Interviewer: The site's most distinctive residue is the methionine that begins the target chain. The target is a DUF6950 domain-containing protein from Novosphingobium, possibly just one domain of it: MTLGDYLLTLNAKRREPGVHDCVTLPADWTVALGLPDPMAAWRGTYDTEEGALEIIEQAGSLESLFAAGYASIGIEERYDEPREGDVAVLRVGEQEAGSIYTGRRWVFVGERGIGFSSVDQDCIVTVWAVGDHG

The starting binder is a nanobody, numbered sequentially along its chain: EVQLVESGGGLVQAGESLRLSCAASGSSRIFKFYGWYRQPPGKQREGVAAILGDLGPGYAESVKGRFAISKANAKNTVYLQMNSLRPEDTAVYYCKVASGRDSYWGQGTQVTVSS

Predicted starting complex, target first:
Amino acid sequence: MTLGDYLLTLNAKRREPGVHDCVTLPADWTVALGLPDPMAAWRGTYDTEEGALEIIEQAGSLESLFAAGYASIGIEERYDEPREGDVAVLRVGEQEAGSIYTGRRWVFVGERGIGFSSVDQDCIVTVWAVGDHG
Amino acid sequence: EVQLVESGGGLVQAGESLRLSCAASGSSRIFKFYGWYRQPPGKQREGVAAILGDLGPGYAESVKGRFAISKANAKNTVYLQMNSLRPEDTAVYYCKVASGRDSYWGQGTQVTVSS
């Protein structure tokens, strides 16, 4: 199963907290590869923007939420060049977003659905080597 | 070995409907991913519609609102309902199934839409 296959299943879907958002996008990709759910502890515990923010605040940050999730399933951080299918937390301004690397651009969930962006290297907070499992 | 057989293709006029099916044989395995792809004449294969597990289906923008993907797990079969067909929908249609790193393609079925 390729990243392109996964993204086709999300095409034309709008953002919906707890179903299609910056946390579920990388988590569902991870599960699609046959790995355990990195967000199992939080899956189904929120369905609003406010609920999502509460979970992030309890973890300290979105990066901390992802770090705990991927550590719980044994996925290591990557410190060299990102690879296709890797998951990351990006920071643009003061906001963090969960994303997936395509090999050229980063996939994220905006208000109107999935989007793609090239980002400067200093926007990349942490990368997890999920792509090695694809 | 898993084999995929597409059926339901053919020649139709613009505005008409077709229903494609793709049956997986050679395994009782239920796949997480079911998808339809198409290759228009002289172009690269492109994604049309797909289902992942229990998540709702996704569609290419060009077919959204006209095509509907569905699956029957008991028959290990995926379907593509194609309504309001246009000449630009002319292509060989392929089904794909996948779970994790395993993936399988069908051999394709021709759909031709005349104006």

How do they meet?

Designer: The structures and outcomes here are all computed, so every statement about binding is a prediction, not a measurement. The target's Met1 lies against the binder's Phe33, Leu52 and Ala98 and forms a backbone hydrogen bond with Gly100. In the adjoining helix, target Asp5 pairs with the binder's Tyr37 and Lys96. Each trial is compared with the reference, the best design so far.

Interviewer: Should I worry that F33L, in CDR1, might wreck binding?

Designer: No, predicted binding hardly moves, so the reference stays. Phe33 covers the target's Met1, Asp5 and Thr9. Leucine keeps the first two, and binder Leu52 loses touch with Met1. A smaller hydrophobic side chain apparently suffices.

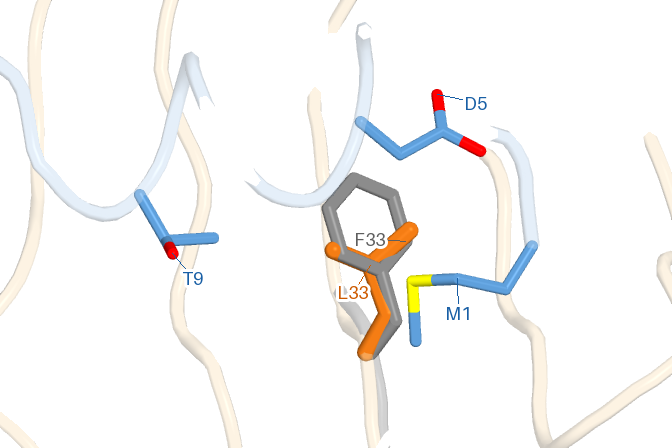
F33L beside Met1, Asp5 and Thr9, with the old side chain gray, the new one orange and target residues blue. Dashes in these pictures mark polar contacts in a single prediction; some don't hold up in repeat predictions, and the text doesn't count them.

Interviewer: Is F33R an upgrade or a downgrade?

Designer: A large predicted downgrade, and it is dropped. The variant has no reliable placement on the target. Despite the acidic Asp5 nearby, a charged group probably suits the nonpolar surface around Met1 poorly.

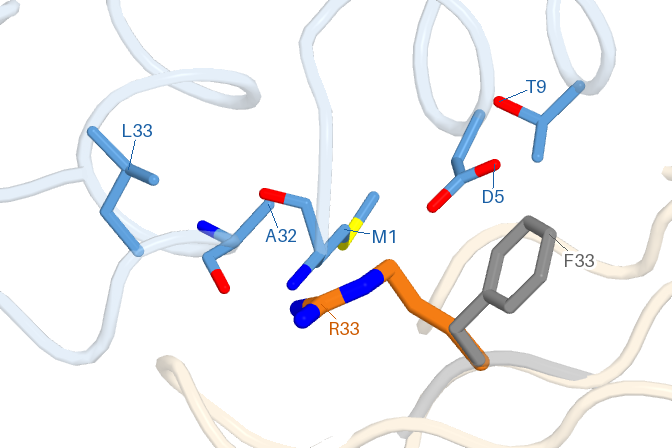
F33R laid onto the earlier pose, with target Met1, Asp5, Thr9, Ala32 and Leu33.

Interviewer: Is D102T, in CDR3, worse than the reference?

Designer: No, they are predicted to be comparable, and the reference stands. Aspartate only grazes target Met1 and threonine makes no consistent contact, so little seems at stake.

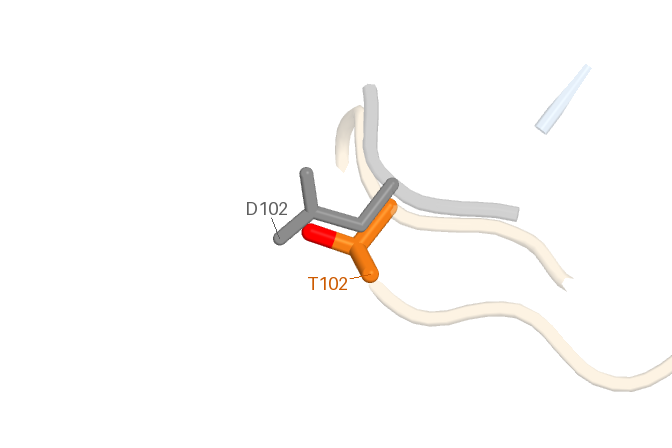
D102T, with no target residue close enough to draw.

Interviewer: Does I51V, in CDR2, lose affinity?

Designer: No, it gains predicted affinity and becomes the reference. Both side chains merely brush target Thr9. Elsewhere, binder Leu55 gains contact with target Leu10, while binder Gly56 loses its hydrogen bond to Lys13 and binder Lys64 leaves Ala12. Trimming a methyl group may let the loop settle differently against the helix.

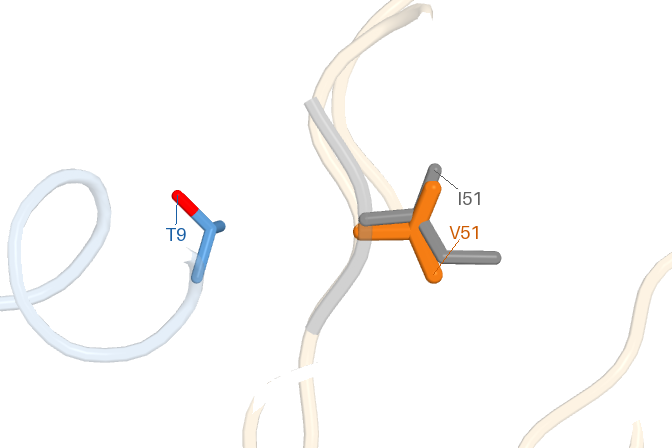
I51V near target Thr9.

Interviewer: Good or bad for binding: S103D, in CDR3?

Designer: Good, by the prediction, and it is carried forward. Serine scarcely reaches target Met1, whereas aspartate hydrogen-bonds to its backbone. That bond seems to outweigh the cost of bringing a negative charge close to target Asp5.

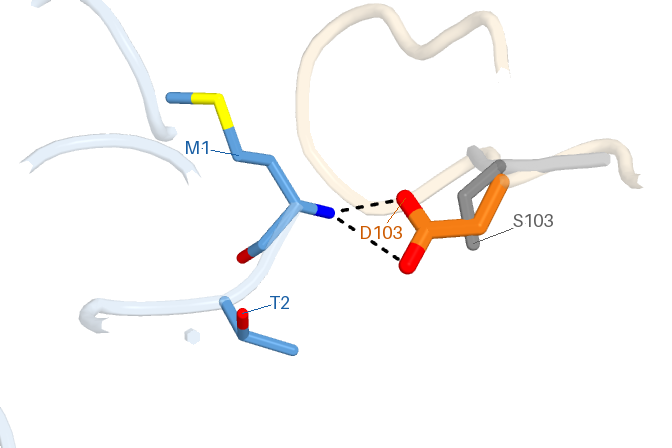
S103D with target Met1 and Thr2.

Interviewer: I'm worried L55I, in CDR2, might harm binding. Should I be?

Designer: No, it is expected to enhance binding, and it joins the reference. Leucine rests on the target's Leu10 and Asp28. Isoleucine keeps both and adds Thr9, perhaps because branching nearer the backbone fits this helix face more closely.

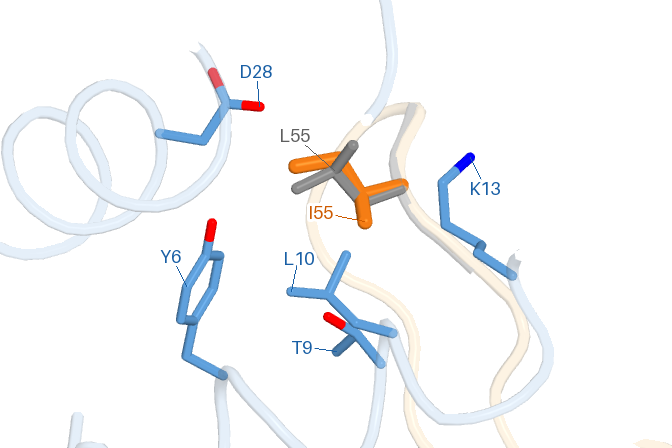
L55I among target Tyr6, Thr9, Leu10, Lys13 and Asp28.

Interviewer: Are R29I, in CDR1, and D102T together an upgrade or a downgrade?

Designer: A steep predicted downgrade, so neither is kept. Neither position holds a steady target contact in the reference, yet the variant cannot be placed with confidence. The earlier indifference to D102T casts suspicion on R29I, though this pair cannot settle it.

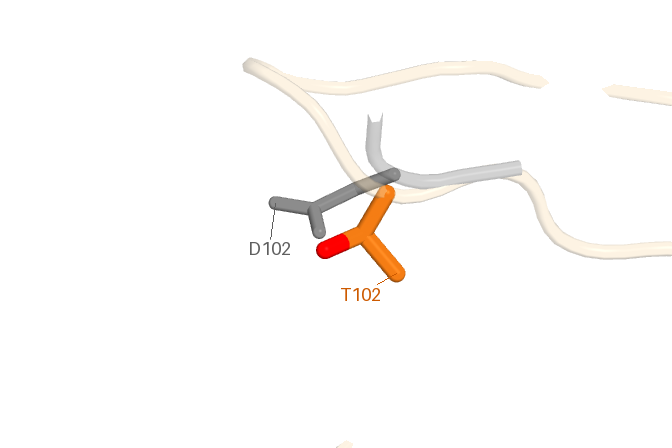
D102T in the variant laid onto the earlier pose, with no target residue close enough to draw.

Interviewer: Is R29I alone worse than the reference?

Designer: Yes, far worse in the prediction, and it is discarded. Again no dependable pose emerges, so this change is enough to account for the pair's result. The contacts don't explain why, since Arg29 has no lasting hold on the target.

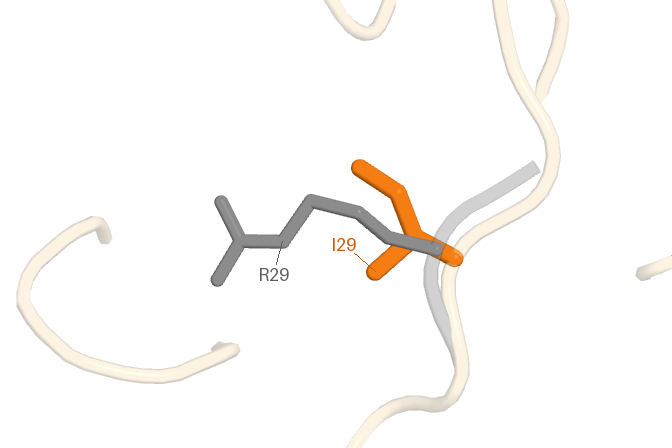
R29I laid onto the earlier pose, with no target residue close enough to draw.

Interviewer: Does F33P with Y59F lose affinity?

Designer: Yes, predicted affinity falls sharply, and the reference stays. The binder's Phe33 covered Met1, Asp5 and Thr9, and its Tyr59 made a backbone hydrogen bond with Asn11. The variant's placement is uncertain. Proline removes the aromatic ring and constrains the backbone, making it a plausible cause, but the two effects can't be separated.

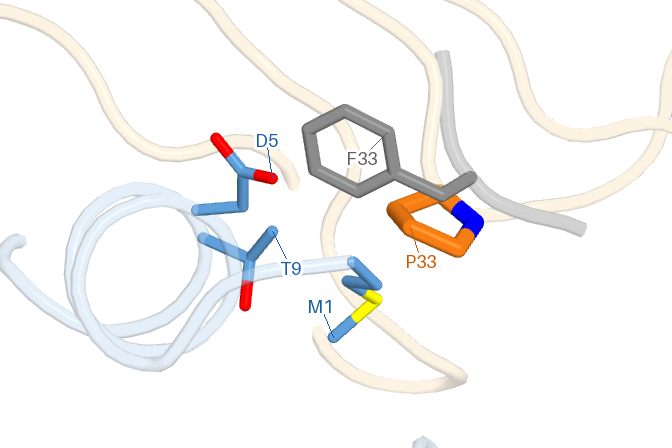
F33P in the variant laid onto the earlier pose, with target Met1, Asp5 and Thr9.

Interviewer: Good or bad: R101T, in CDR3?

Designer: Neither, as modelled, so arginine stays. It lies against target His133 and hydrogen-bonds to the backbone of Asp132 and His133. Threonine rests on Gly134 instead, which suggests those bonds to the target's tail are replaceable in this design.

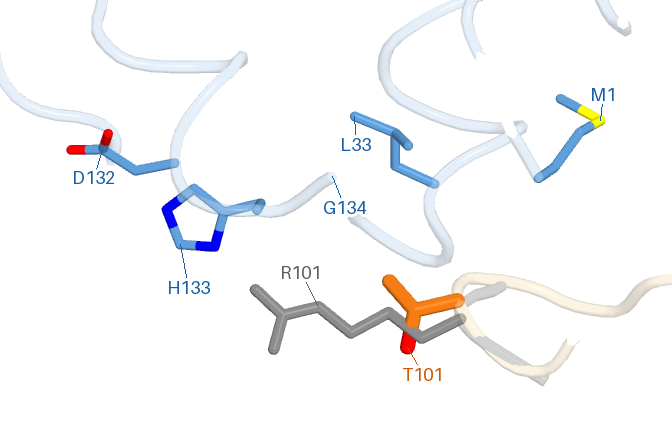
R101T with target Met1, Leu33, Asp132, His133 and Gly134.

Interviewer: Should I fear for binding with P57Y, in CDR2?

Designer: Yes, binding is predicted to worsen greatly, and the change is dropped. Proline just skims the target's Thr9 and Ala12. Tyrosine forms a backbone hydrogen bond with Thr9, and binder Ile55 gains one with Lys13, but Ile55 also comes off Thr9 and Leu10. Proline's rigidity may hold the loop in shape for that packing.

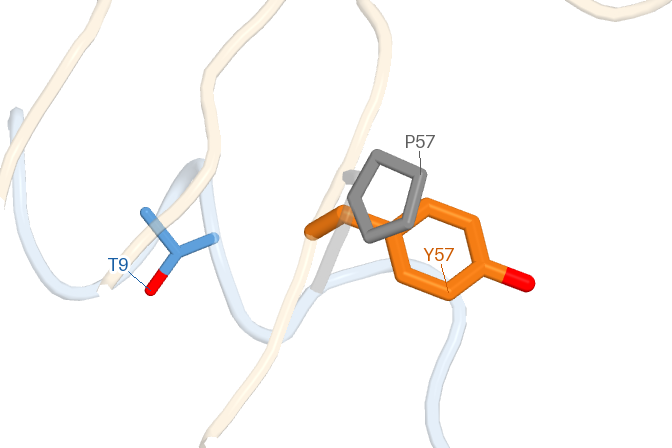
P57Y beside target Thr9.

Interviewer: Upgrade or downgrade: L52I with I55V, both in CDR2?

Designer: A severe predicted downgrade, and both are left behind. The binder's Leu52 contacts Met1, Tyr6 and Thr9, and its Ile55 contacts Thr9, Leu10 and Asp28. The variant finds no convincing pose. Both positions stay hydrophobic, so shape probably matters, though either change could be responsible.

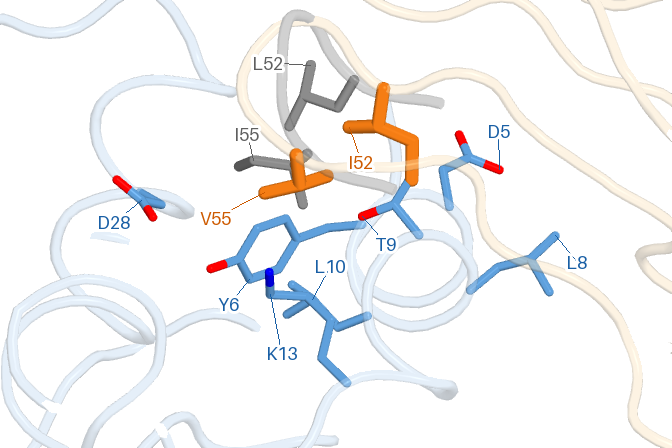
L52I and I55V laid onto the earlier pose, with target Asp5, Tyr6, Leu8, Thr9, Leu10, Lys13 and Asp28.

Interviewer: Is F33N with R101N worse than the reference?

Designer: Yes, it is predicted to be much worse, and the reference holds. The binder docks differently. Position 33 leaves Met1, Asp5 and Thr9 and only brushes target Phe116, while position 101 leaves the tail and grazes target Arg112. Losing hydrophobic cover at 33 would fit the earlier trials, but neither change is isolated.

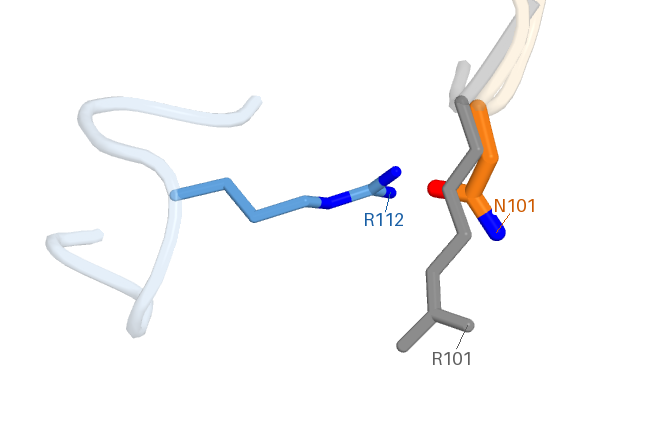
R101N near target Arg112, with the old binder laid onto the new pose.

Interviewer: Does P57F lose affinity?

Designer: Yes, the predicted loss is large, so proline remains. As with tyrosine, backbone hydrogen bonds to the target's Thr9 and Lys13 appear while binder Ile55 lifts off Thr9 and Leu10. Binder Lys96 also stops packing against Asp5. The trouble therefore seems to be the bulky ring or the missing proline, rather than tyrosine's hydroxyl.

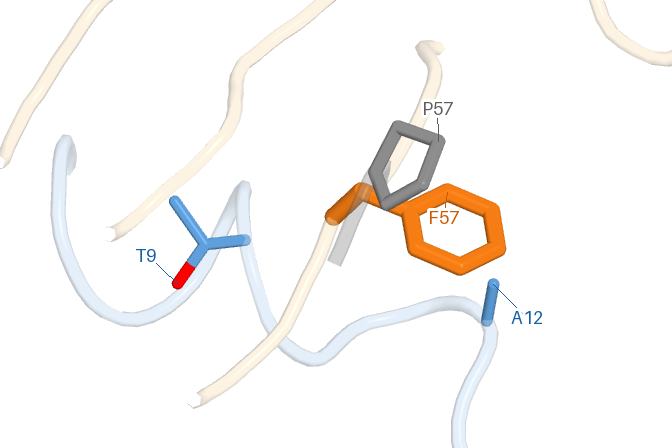
P57F with target Thr9 and Ala12.

Interviewer: Good or bad: D54N, in CDR2, with D102T?

Designer: Good in the prediction, and both enter the reference. Position 54 has no steady contact before or after, and Thr102 only just reaches target Met1. However, binder Leu52 gains Ala32, and binder Arg101 trades packing against His133 for Trp29 and Leu33. Removing two negative charges may help near an acidic target surface. D102T alone was neutral in an earlier design, but D54N has no trial of its own, so the credit stays with the pair.

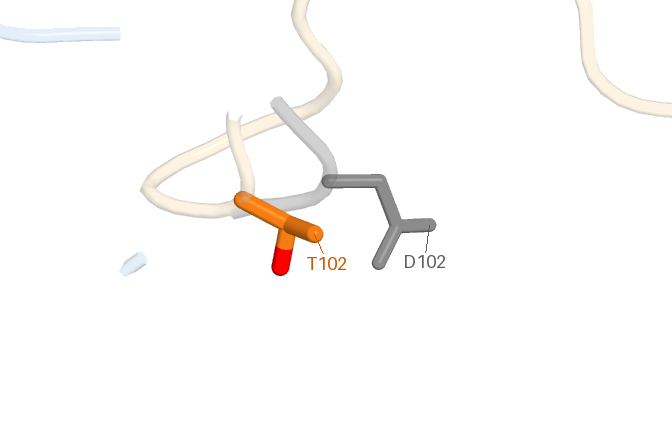
D102T in the paired variant, with no target residue close enough to draw.

Interviewer: Might R101Q hurt binding?

Designer: Yes, predicted binding drops a long way, and arginine is retained. It now lies against the target's Trp29, Leu33 and Gly134, forms a salt bridge with Glu84, and hydrogen-bonds to the backbone of Gly131 and His133. Glutamine, shorter and uncharged, keeps only the His133 bond. Threonine was probably tolerated earlier because arginine did less in that design.

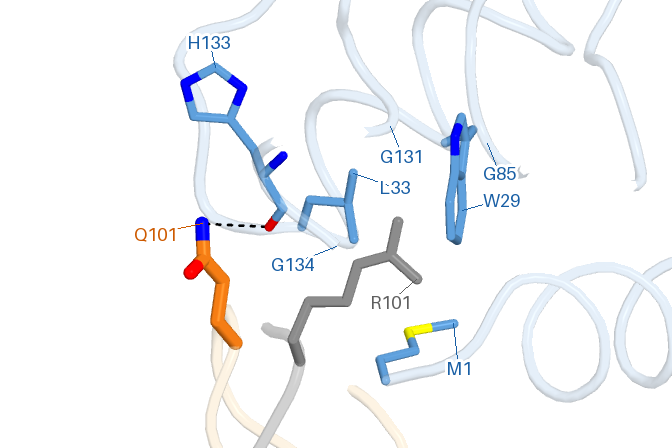
R101Q with target Met1, Trp29, Leu33, Gly85, Gly131, His133 and Gly134.

Interviewer: Which design is best overall?

Designer: The one carrying I51V, D54N, L55I, D102T and S103D. It is predicted to bind far better than the start, with a confidently modelled interface: EVQLVESGGGLVQAGESLRLSCAASGSSRIFKFYGWYRQPPGKQREGVAAVLGNIGPGYAESVKGRFAISKANAKNTVYLQMNSLRPEDTAVYYCKVASGRTDYWGQGTQVTVSS

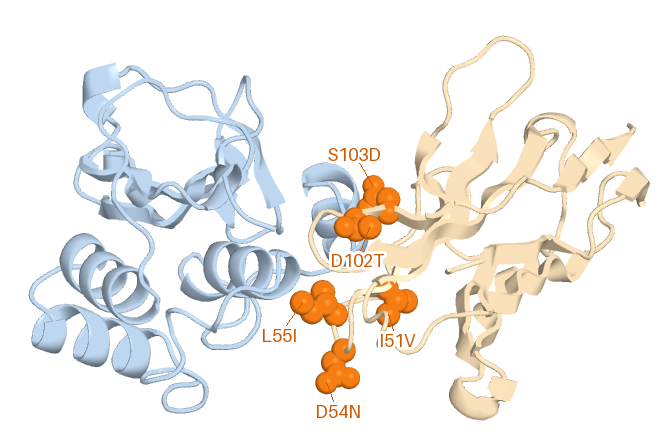
The final complex, with the target pale blue, the binder pale orange and the changed side chains as orange spheres.

Interviewer: What does this target want from a binder?

Designer: The predictions favor hydrophobic cover over its Met1 and first helix, supplied by phenylalanine or leucine at binder position 33, leucine at 52 and isoleucine at 55, with valine at 51 alongside. Polar anchors surround that patch. The binder's Tyr37 and Lys96 hold Asp5, though neither is varied here, and its Gly100 and Asp103 bond to the Met1 backbone. With Asn54 and Thr102 in place, arginine's length and charge at 101 suit the area around the target's Trp29, Leu33 and Glu84.

The predictions disfavor arginine at binder position 33, aromatic rings in place of Pro57, isoleucine in place of Arg29, and glutamine at 101. They also warn against the pairs F33P with Y59F, L52I with I55V, and F33N with R101N, and against trading the packing on the target's Thr9 and Leu10 for extra hydrogen bonds.